Client: The target is a bacterial CYTH domain-containing protein: MIQESRINHTRTVSTSLEREIKLRFASPIEAKSVILSIGATPVRPRRLQRDHVLDTSKQTLHQDCSVLRVRIEPRESRLTFKGPPQSSTMKLREEIELTVEDGSALLRVLERVGFHVAFRYEKYREEFNWKDVIIALDETPIGTFVELEGTENSIHMAADRLGRTPSDYVTKSYHTLFIQHCESSHLEDTHMLFGNLQ

The starting minibinder is: GLRVEYTFTFENPTPEEVEEAAEFIKEFLEPNGLYEKGEIFAKIFLELAKVFPKIEVTFTVPEIEEERRERLRRQ

Folding the sequences together gives this model.
Amino acid sequence: MIQESRINHTRTVSTSLEREIKLRFASPIEAKSVILSIGATPVRPRRLQRDHVLDTSKQTLHQDCSVLRVRIEPRESRLTFKGPPQSSTMKLREEIELTVEDGSALLRVLERVGFHVAFRYEKYREEFNWKDVIIALDETPIGTFVELEGTENSIHMAADRLGRTPSDYVTKSYHTLFIQHCESSHLEDTHMLFGNLQ
Amino acid sequence: GLRVEYTFTFENPTPEEVEEAAEFIKEFLEPNGLYEKGEIFAKIFLELAKVFPKIEVTFTVPEIEEERRERLRRQ
């Protein structure tokens, strides 16, 4: 399928389907303790992520069940597109990522092409590896979550080892979770940022 | 199914190379059912190339039927 190109590229074949789910935990300390207890090993240290979810004024991406996001981290920024979910119990989504050094410039470019920031959220993320599963420990303004990314079977195995069953699986976005949290708590905040939720 | 990762690096491209890369991005995404998204990313890429001298793009997509048949033929 890929024709010969003037563009430098590499090709890697993964043995898994990329799927992801979220699991709720009571605290980051408890979650990390359980993650380590199952033999997961750290692969990326805890770092602040400042995320910006973008859409057009007509909400074109929201209507298509797609996500366009700029994530700003201490050393890099990424533009990520996630296609609509394809699975009933897990978020199997196609992804396209671009990495640049300057996330502010990236946001300005996206504004020039017709996007605006519709939702912002912050979290601390620490990442672990367990077999072929990427485990992300997320400390957010609305609570502690663990994301599992991998094949459907490996996610079920990891979740079971973490003491969770499919009835515990969360496939909603942080945006949806934030809206639900604000409704149940009678909060009027529009962005999920540390310091805004008390 | 398998997932395939493609990483493309664009470093100090000429204006002609930028246009060719934008078209390549669209053509790459077409077989994966991402045609409209390819148009969006090509537009985004064209604007990013005016600002950044180096851009790295990574696509993680399902293995297409041609690639699957080729892999299985080799077994």

Consultant: All structures and outcomes here come from computational predictions, not measurements.

Client: Is the mutant with L to K at position 34 and F to I at position 41 a stronger binder?

Consultant: No, it's predicted to bind about as well, so the start remains the working design. Loop position 34 loses its contact with target E94. In helix 2, F41 lies against target F81, I96 and L98, whereas isoleucine keeps only F81. New contacts from binder L29 and I44 may compensate.

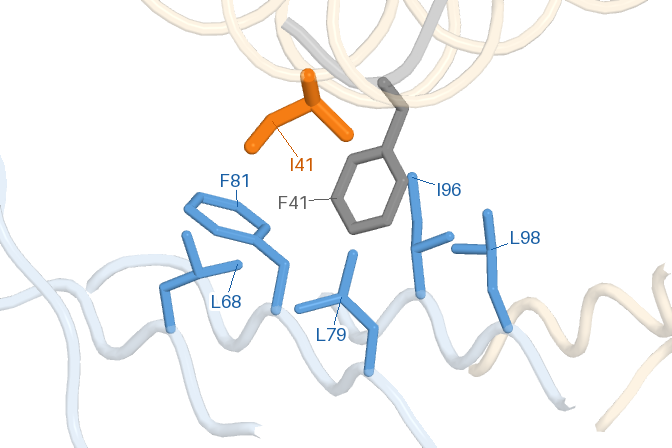
F to I at position 41 near target F81, I96 and L98, with the old side chain gray, the new one orange and target residues blue. Only one of the repeated predictions is pictured each time, with dashes for its possible hydrogen bonds; only those that persist from model to model count as bonds in the text.

Client: Are K to G at position 43 and T to L at position 60 likely to reinforce the interaction?

Consultant: No, the predictions leave it as is. Glycine gives up the helix contact with target V113. Leucine keeps strand 2's backbone hydrogen bond to target E95 and also rests against that residue, so the effects may cancel.

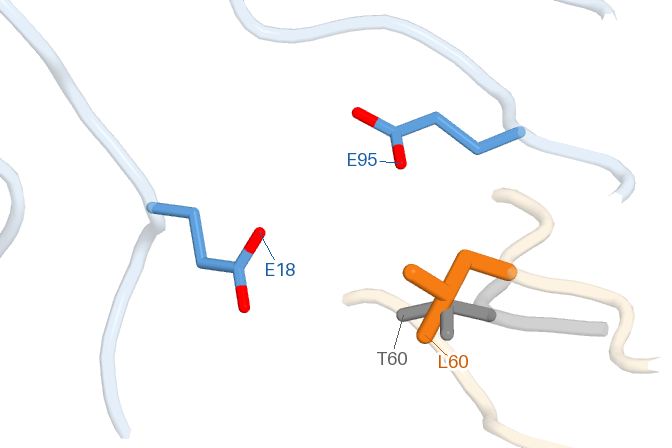
T to L at position 60, with target E18 and E95.

Client: Do L to F at position 2 and I to F at position 44 improve affinity?

Consultant: No, predicted affinity drops. Originally L2 touches target V13 and T15, and I44 touches target L110. The mutant cannot be placed reliably on the target, and neither replacement can be blamed alone.

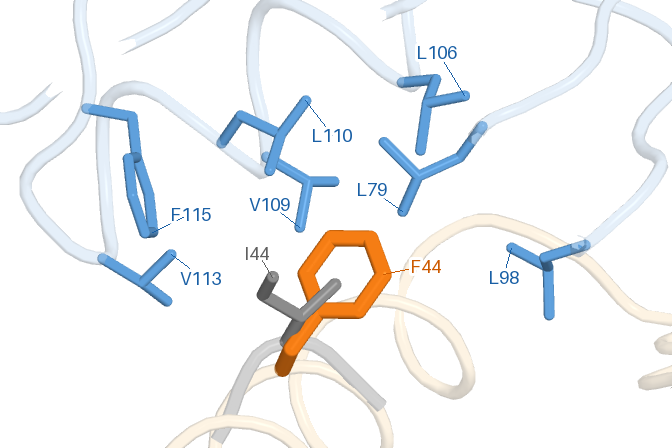
I to F at position 44, with target L106, V109, L110, V113 and F115.

Client: What does I to M at position 40 do to the strength of the complex?

Consultant: It's predicted to strengthen it, and this becomes the working design. This helix 2 residue keeps target F115 and adds target F81, perhaps because a longer, flexible side chain can reach both rings.

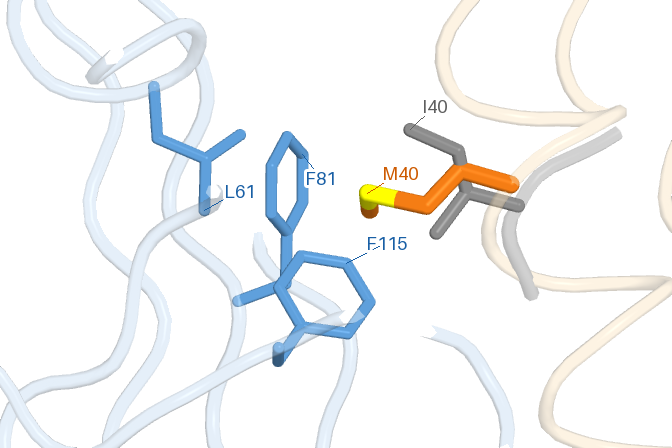
I to M at position 40, with target L61, F81 and F115.

Client: If we make T to R at position 60 and V to G at position 61, do we lose affinity?

Consultant: No, we gain predicted affinity, and both are carried forward. R60 keeps the backbone bond to target E95 and adds salt bridges to target E95 and E97. Position 61 only grazes target E94 either way. Charge pairing is a plausible cause, though the two replacements aren't separated.

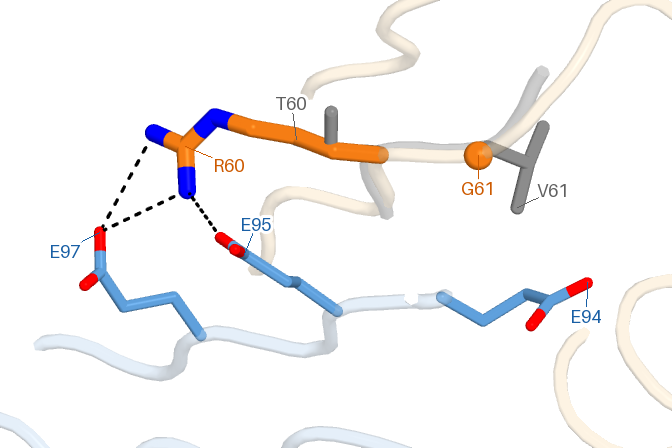
T to R at position 60 and V to G at position 61, with target E94, E95 and E97.

Client: Is the mutant with F to S at position 41 a stronger binder?

Consultant: No, it's predicted to be far weaker. F41 sits among target L79, F81, I96 and L98, and with serine no dependable bound arrangement emerges. A small polar residue probably leaves this hydrophobic patch uncovered.

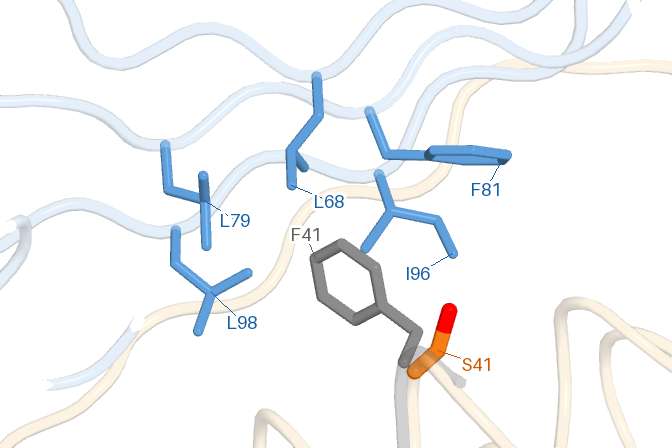
F to S at position 41, with target L79, F81, I96 and L98.

Client: Is N to R at position 32 likely to reinforce the interaction?

Consultant: Yes, reinforcement is expected, and R32 joins the working design. The contacts don't explain it: asparagine in this loop rests against target E94, while arginine only brushes it. Longer-range attraction to that acidic stretch is possible.

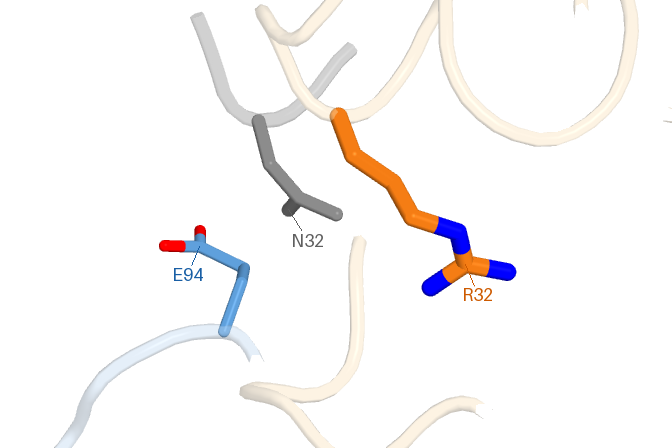
N to R at position 32, with target E94.

Client: Does Y to F at position 6 improve affinity?

Consultant: No, computed affinity is steady. This strand 1 residue loses its hydrogen bond to target R11 but still lies against it, suggesting the hydroxyl is dispensable.

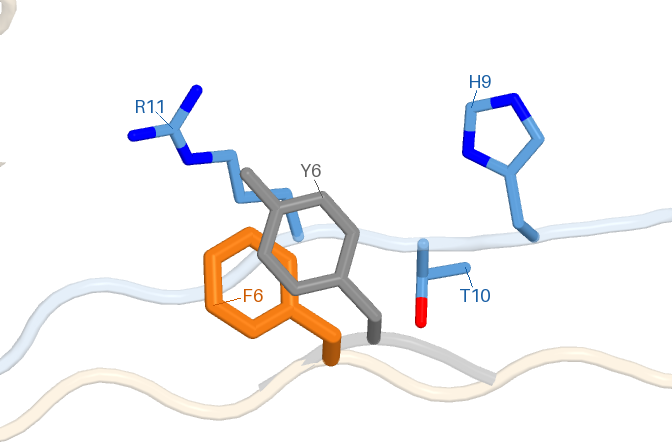
Y to F at position 6, with target H9, T10 and R11.

Client: What does F to K at position 59 do to the complex?

Consultant: It weakens it in the prediction. This strand 2 residue trades packing against target E94 for a salt bridge, and binder P62 loses its E94 contact. The charge pair apparently cannot repay the loss of a large nonpolar ring.

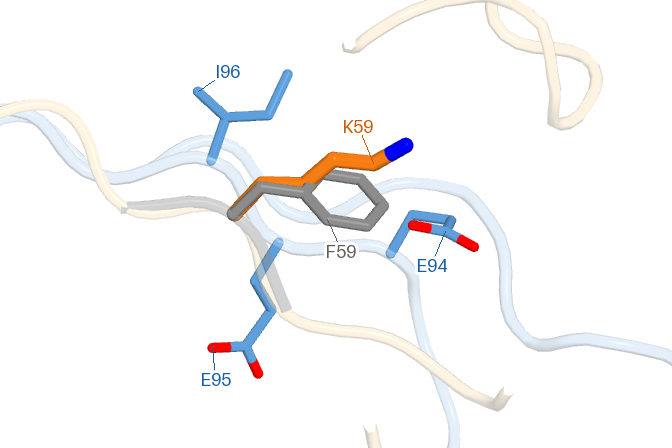
F to K at position 59, with target E94, E95 and I96.

Client: If we make I to V at position 44, do we lose affinity?

Consultant: No, predicted affinity is kept, but without a gain I44 stays. Valine still reaches target L110, so a slightly smaller branched residue seems sufficient, although binder M40 loses target F81.

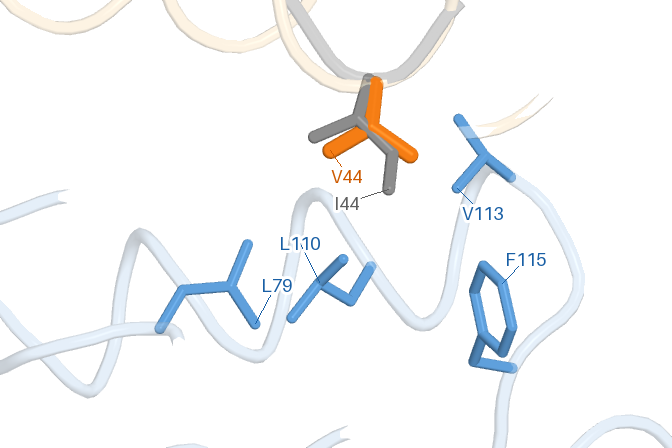
I to V at position 44, with target L79, L110, V113 and F115.

Client: Does I to F at position 44, alone, give a stronger binder?

Consultant: No, a weaker one is predicted. The ring keeps target L110 and adds V113, while binder F41 shifts from target L98 to L68. The extra bulk may disturb neighboring packing, which could also account for the earlier mutant containing F44.

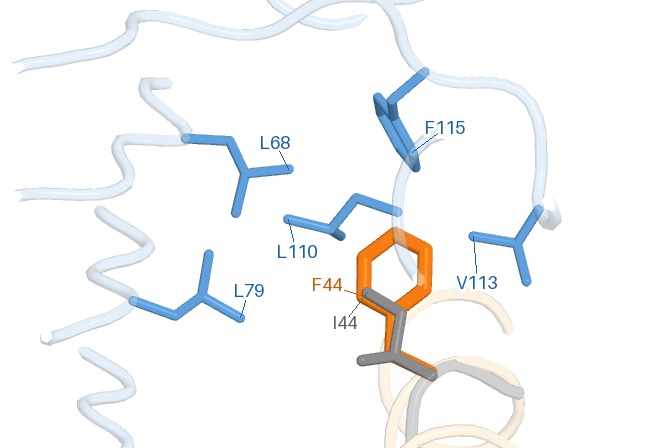
I to F at position 44, with target L68, L79, L110, V113 and F115.

Client: Is F to H at position 52 likely to reinforce the interaction?

Consultant: No, it's expected to stay as is. In its loop, F52 touches target V100, D102, A105 and L106. Histidine loses the last two but hydrogen-bonds to the backbone of target E101 and D102, seemingly an even trade.

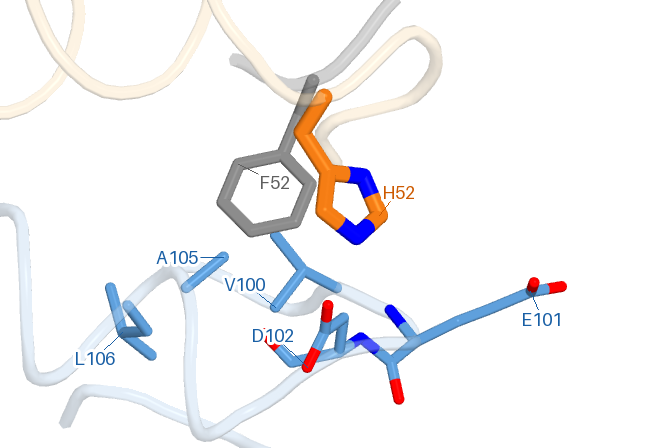
F to H at position 52, with target V100, E101, D102, A105 and L106.

Client: Do M to Q at position 40 and K to F at position 43 improve affinity?

Consultant: No, modelled affinity holds steady. The polar glutamine loses target F81 and scarcely reaches F115, while F43 meets target V113 more fully than lysine does. One replacement may offset the other.

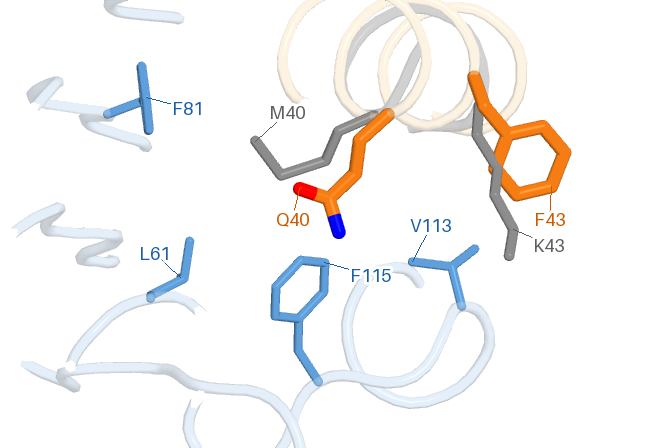
M to Q at position 40 and K to F at position 43, with target L61, F81, V113 and F115.

Client: What does F to M at position 41 do to the complex?

Consultant: It's predicted to strengthen it, so M41 enters the working design. Methionine keeps target F81 and I96 but loses L98, while binder L29, M40 and I55 gain target F81, L61 and V100, respectively. A flexible hydrophobic chain may let its neighbors settle closer.

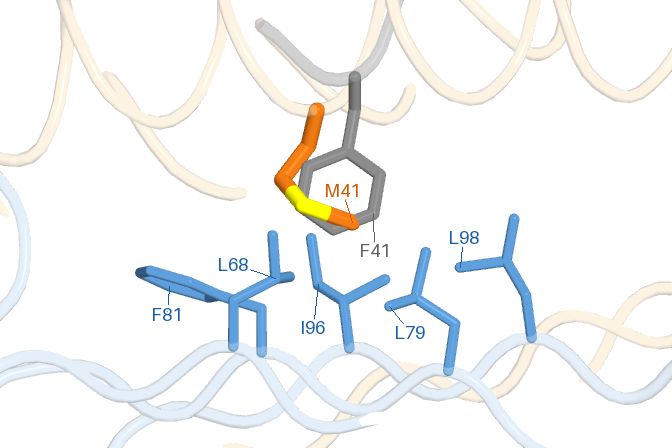
F to M at position 41, with target L79, F81, I96 and L98.

Client: If we make F to V at position 52, do we lose affinity?

Consultant: No, computed affinity is kept, though F52 stays. Valine only skims target V100 and A105 and loses D102 and L106. Binder M41 and L48 both pick up target L98, which may compensate.

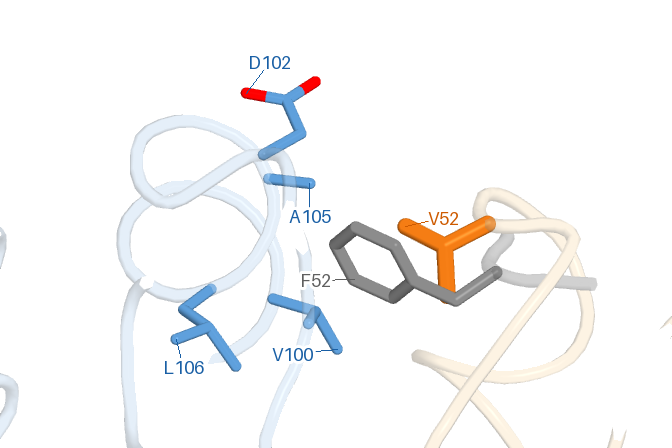
F to V at position 52, with target V100, D102, A105 and L106.

Client: Is the mutant with E to Y at position 5 a stronger binder?

Consultant: No, it's predicted to bind about as well. Both residues pair with target T12 through the backbone, so the side chain probably matters little.

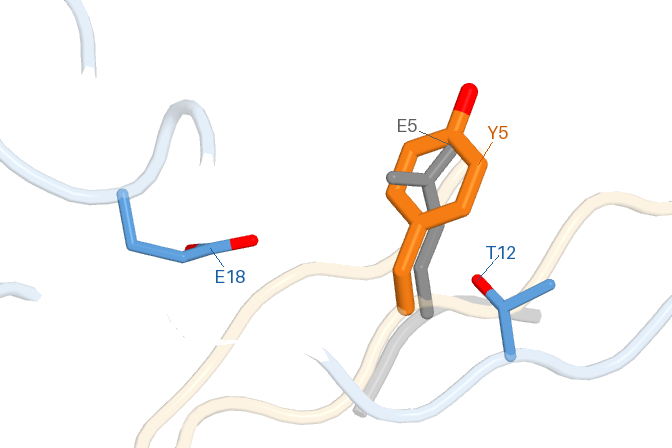
E to Y at position 5, with target T12 and E18.

Client: Are F to L at position 10 and I to H at position 55 likely to reinforce the interaction?

Consultant: Yes, reinforcement is predicted, and both are kept. Their own contacts don't explain it: leucine largely withdraws from target I7, and histidine gives up target L98 and V100. Binder Y6 and F24 gain target I2, and binder E20 settles against target R6, so a better fit to the target's N-terminal segment may contribute. Neither replacement can be credited alone.

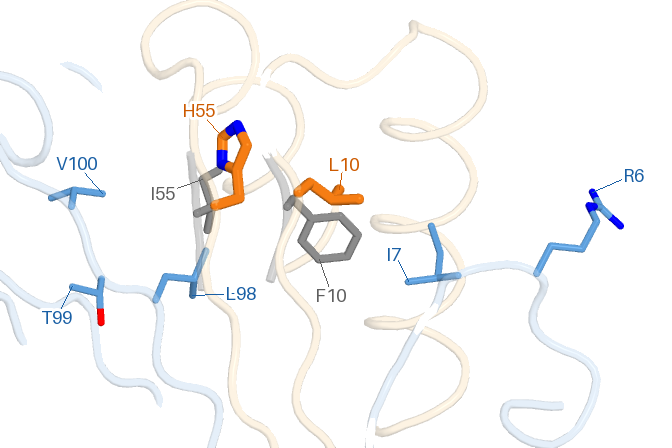
F to L at position 10 and I to H at position 55, with target R6, I7, L98 and V100.

Client: Does V to S at position 4 improve affinity?

Consultant: No, predicted affinity is steady, and V4 stays. Valine lightly touches target R11, T12 and V13, whereas serine hydrogen-bonds to R11. Binder R3 loses its salt bridge to target E18, possibly cancelling any benefit.

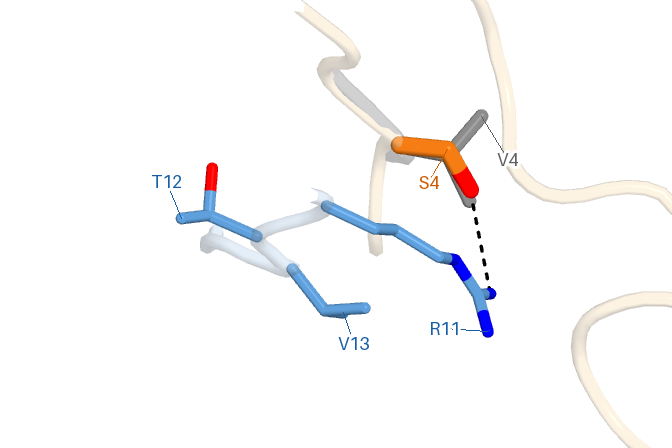
V to S at position 4, with target R11, T12 and V13.

Client: Which design ranks best overall?

Consultant: The working design with L10, R32, M40, M41, H55, R60 and G61, predicted to bind far better than the start: GLRVEYTFTLENPTPEEVEEAAEFIKEFLEPRGLYEKGEMMAKIFLELAKVFPKHEVTFRGPEIEEERRERLRRQ

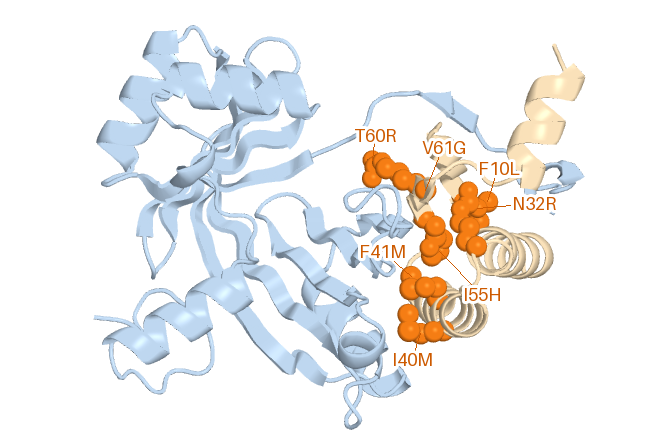
The final complex, with the target pale blue, the binder pale orange and side chains that differ from the start as orange spheres.

Client: What does this target want from a binder?

Consultant: The predictions favor two paired strands and a hydrophobic helix face. Binder positions 3, 5 and 7 pair through the backbone with target S14, T12 and T10, and positions 56, 58 and 60 with target T99, E97 and E95.

On helix 2, they favor methionine at 40 and 41, against target F81, I96 and F115, and isoleucine or valine at 44, against target L110. Near the target's acidic E94, E95 and E97, they favor arginine at 32 and, together with G61, at 60, while 59 does better with phenylalanine. L10 and H55 are favored as a pair, and binder positions 4, 5, 6 and 52 tolerate the alternatives tried.

They disfavor a small polar residue at 41, a bulky ring at 44 and lysine at 59, even though that lysine forms a salt bridge.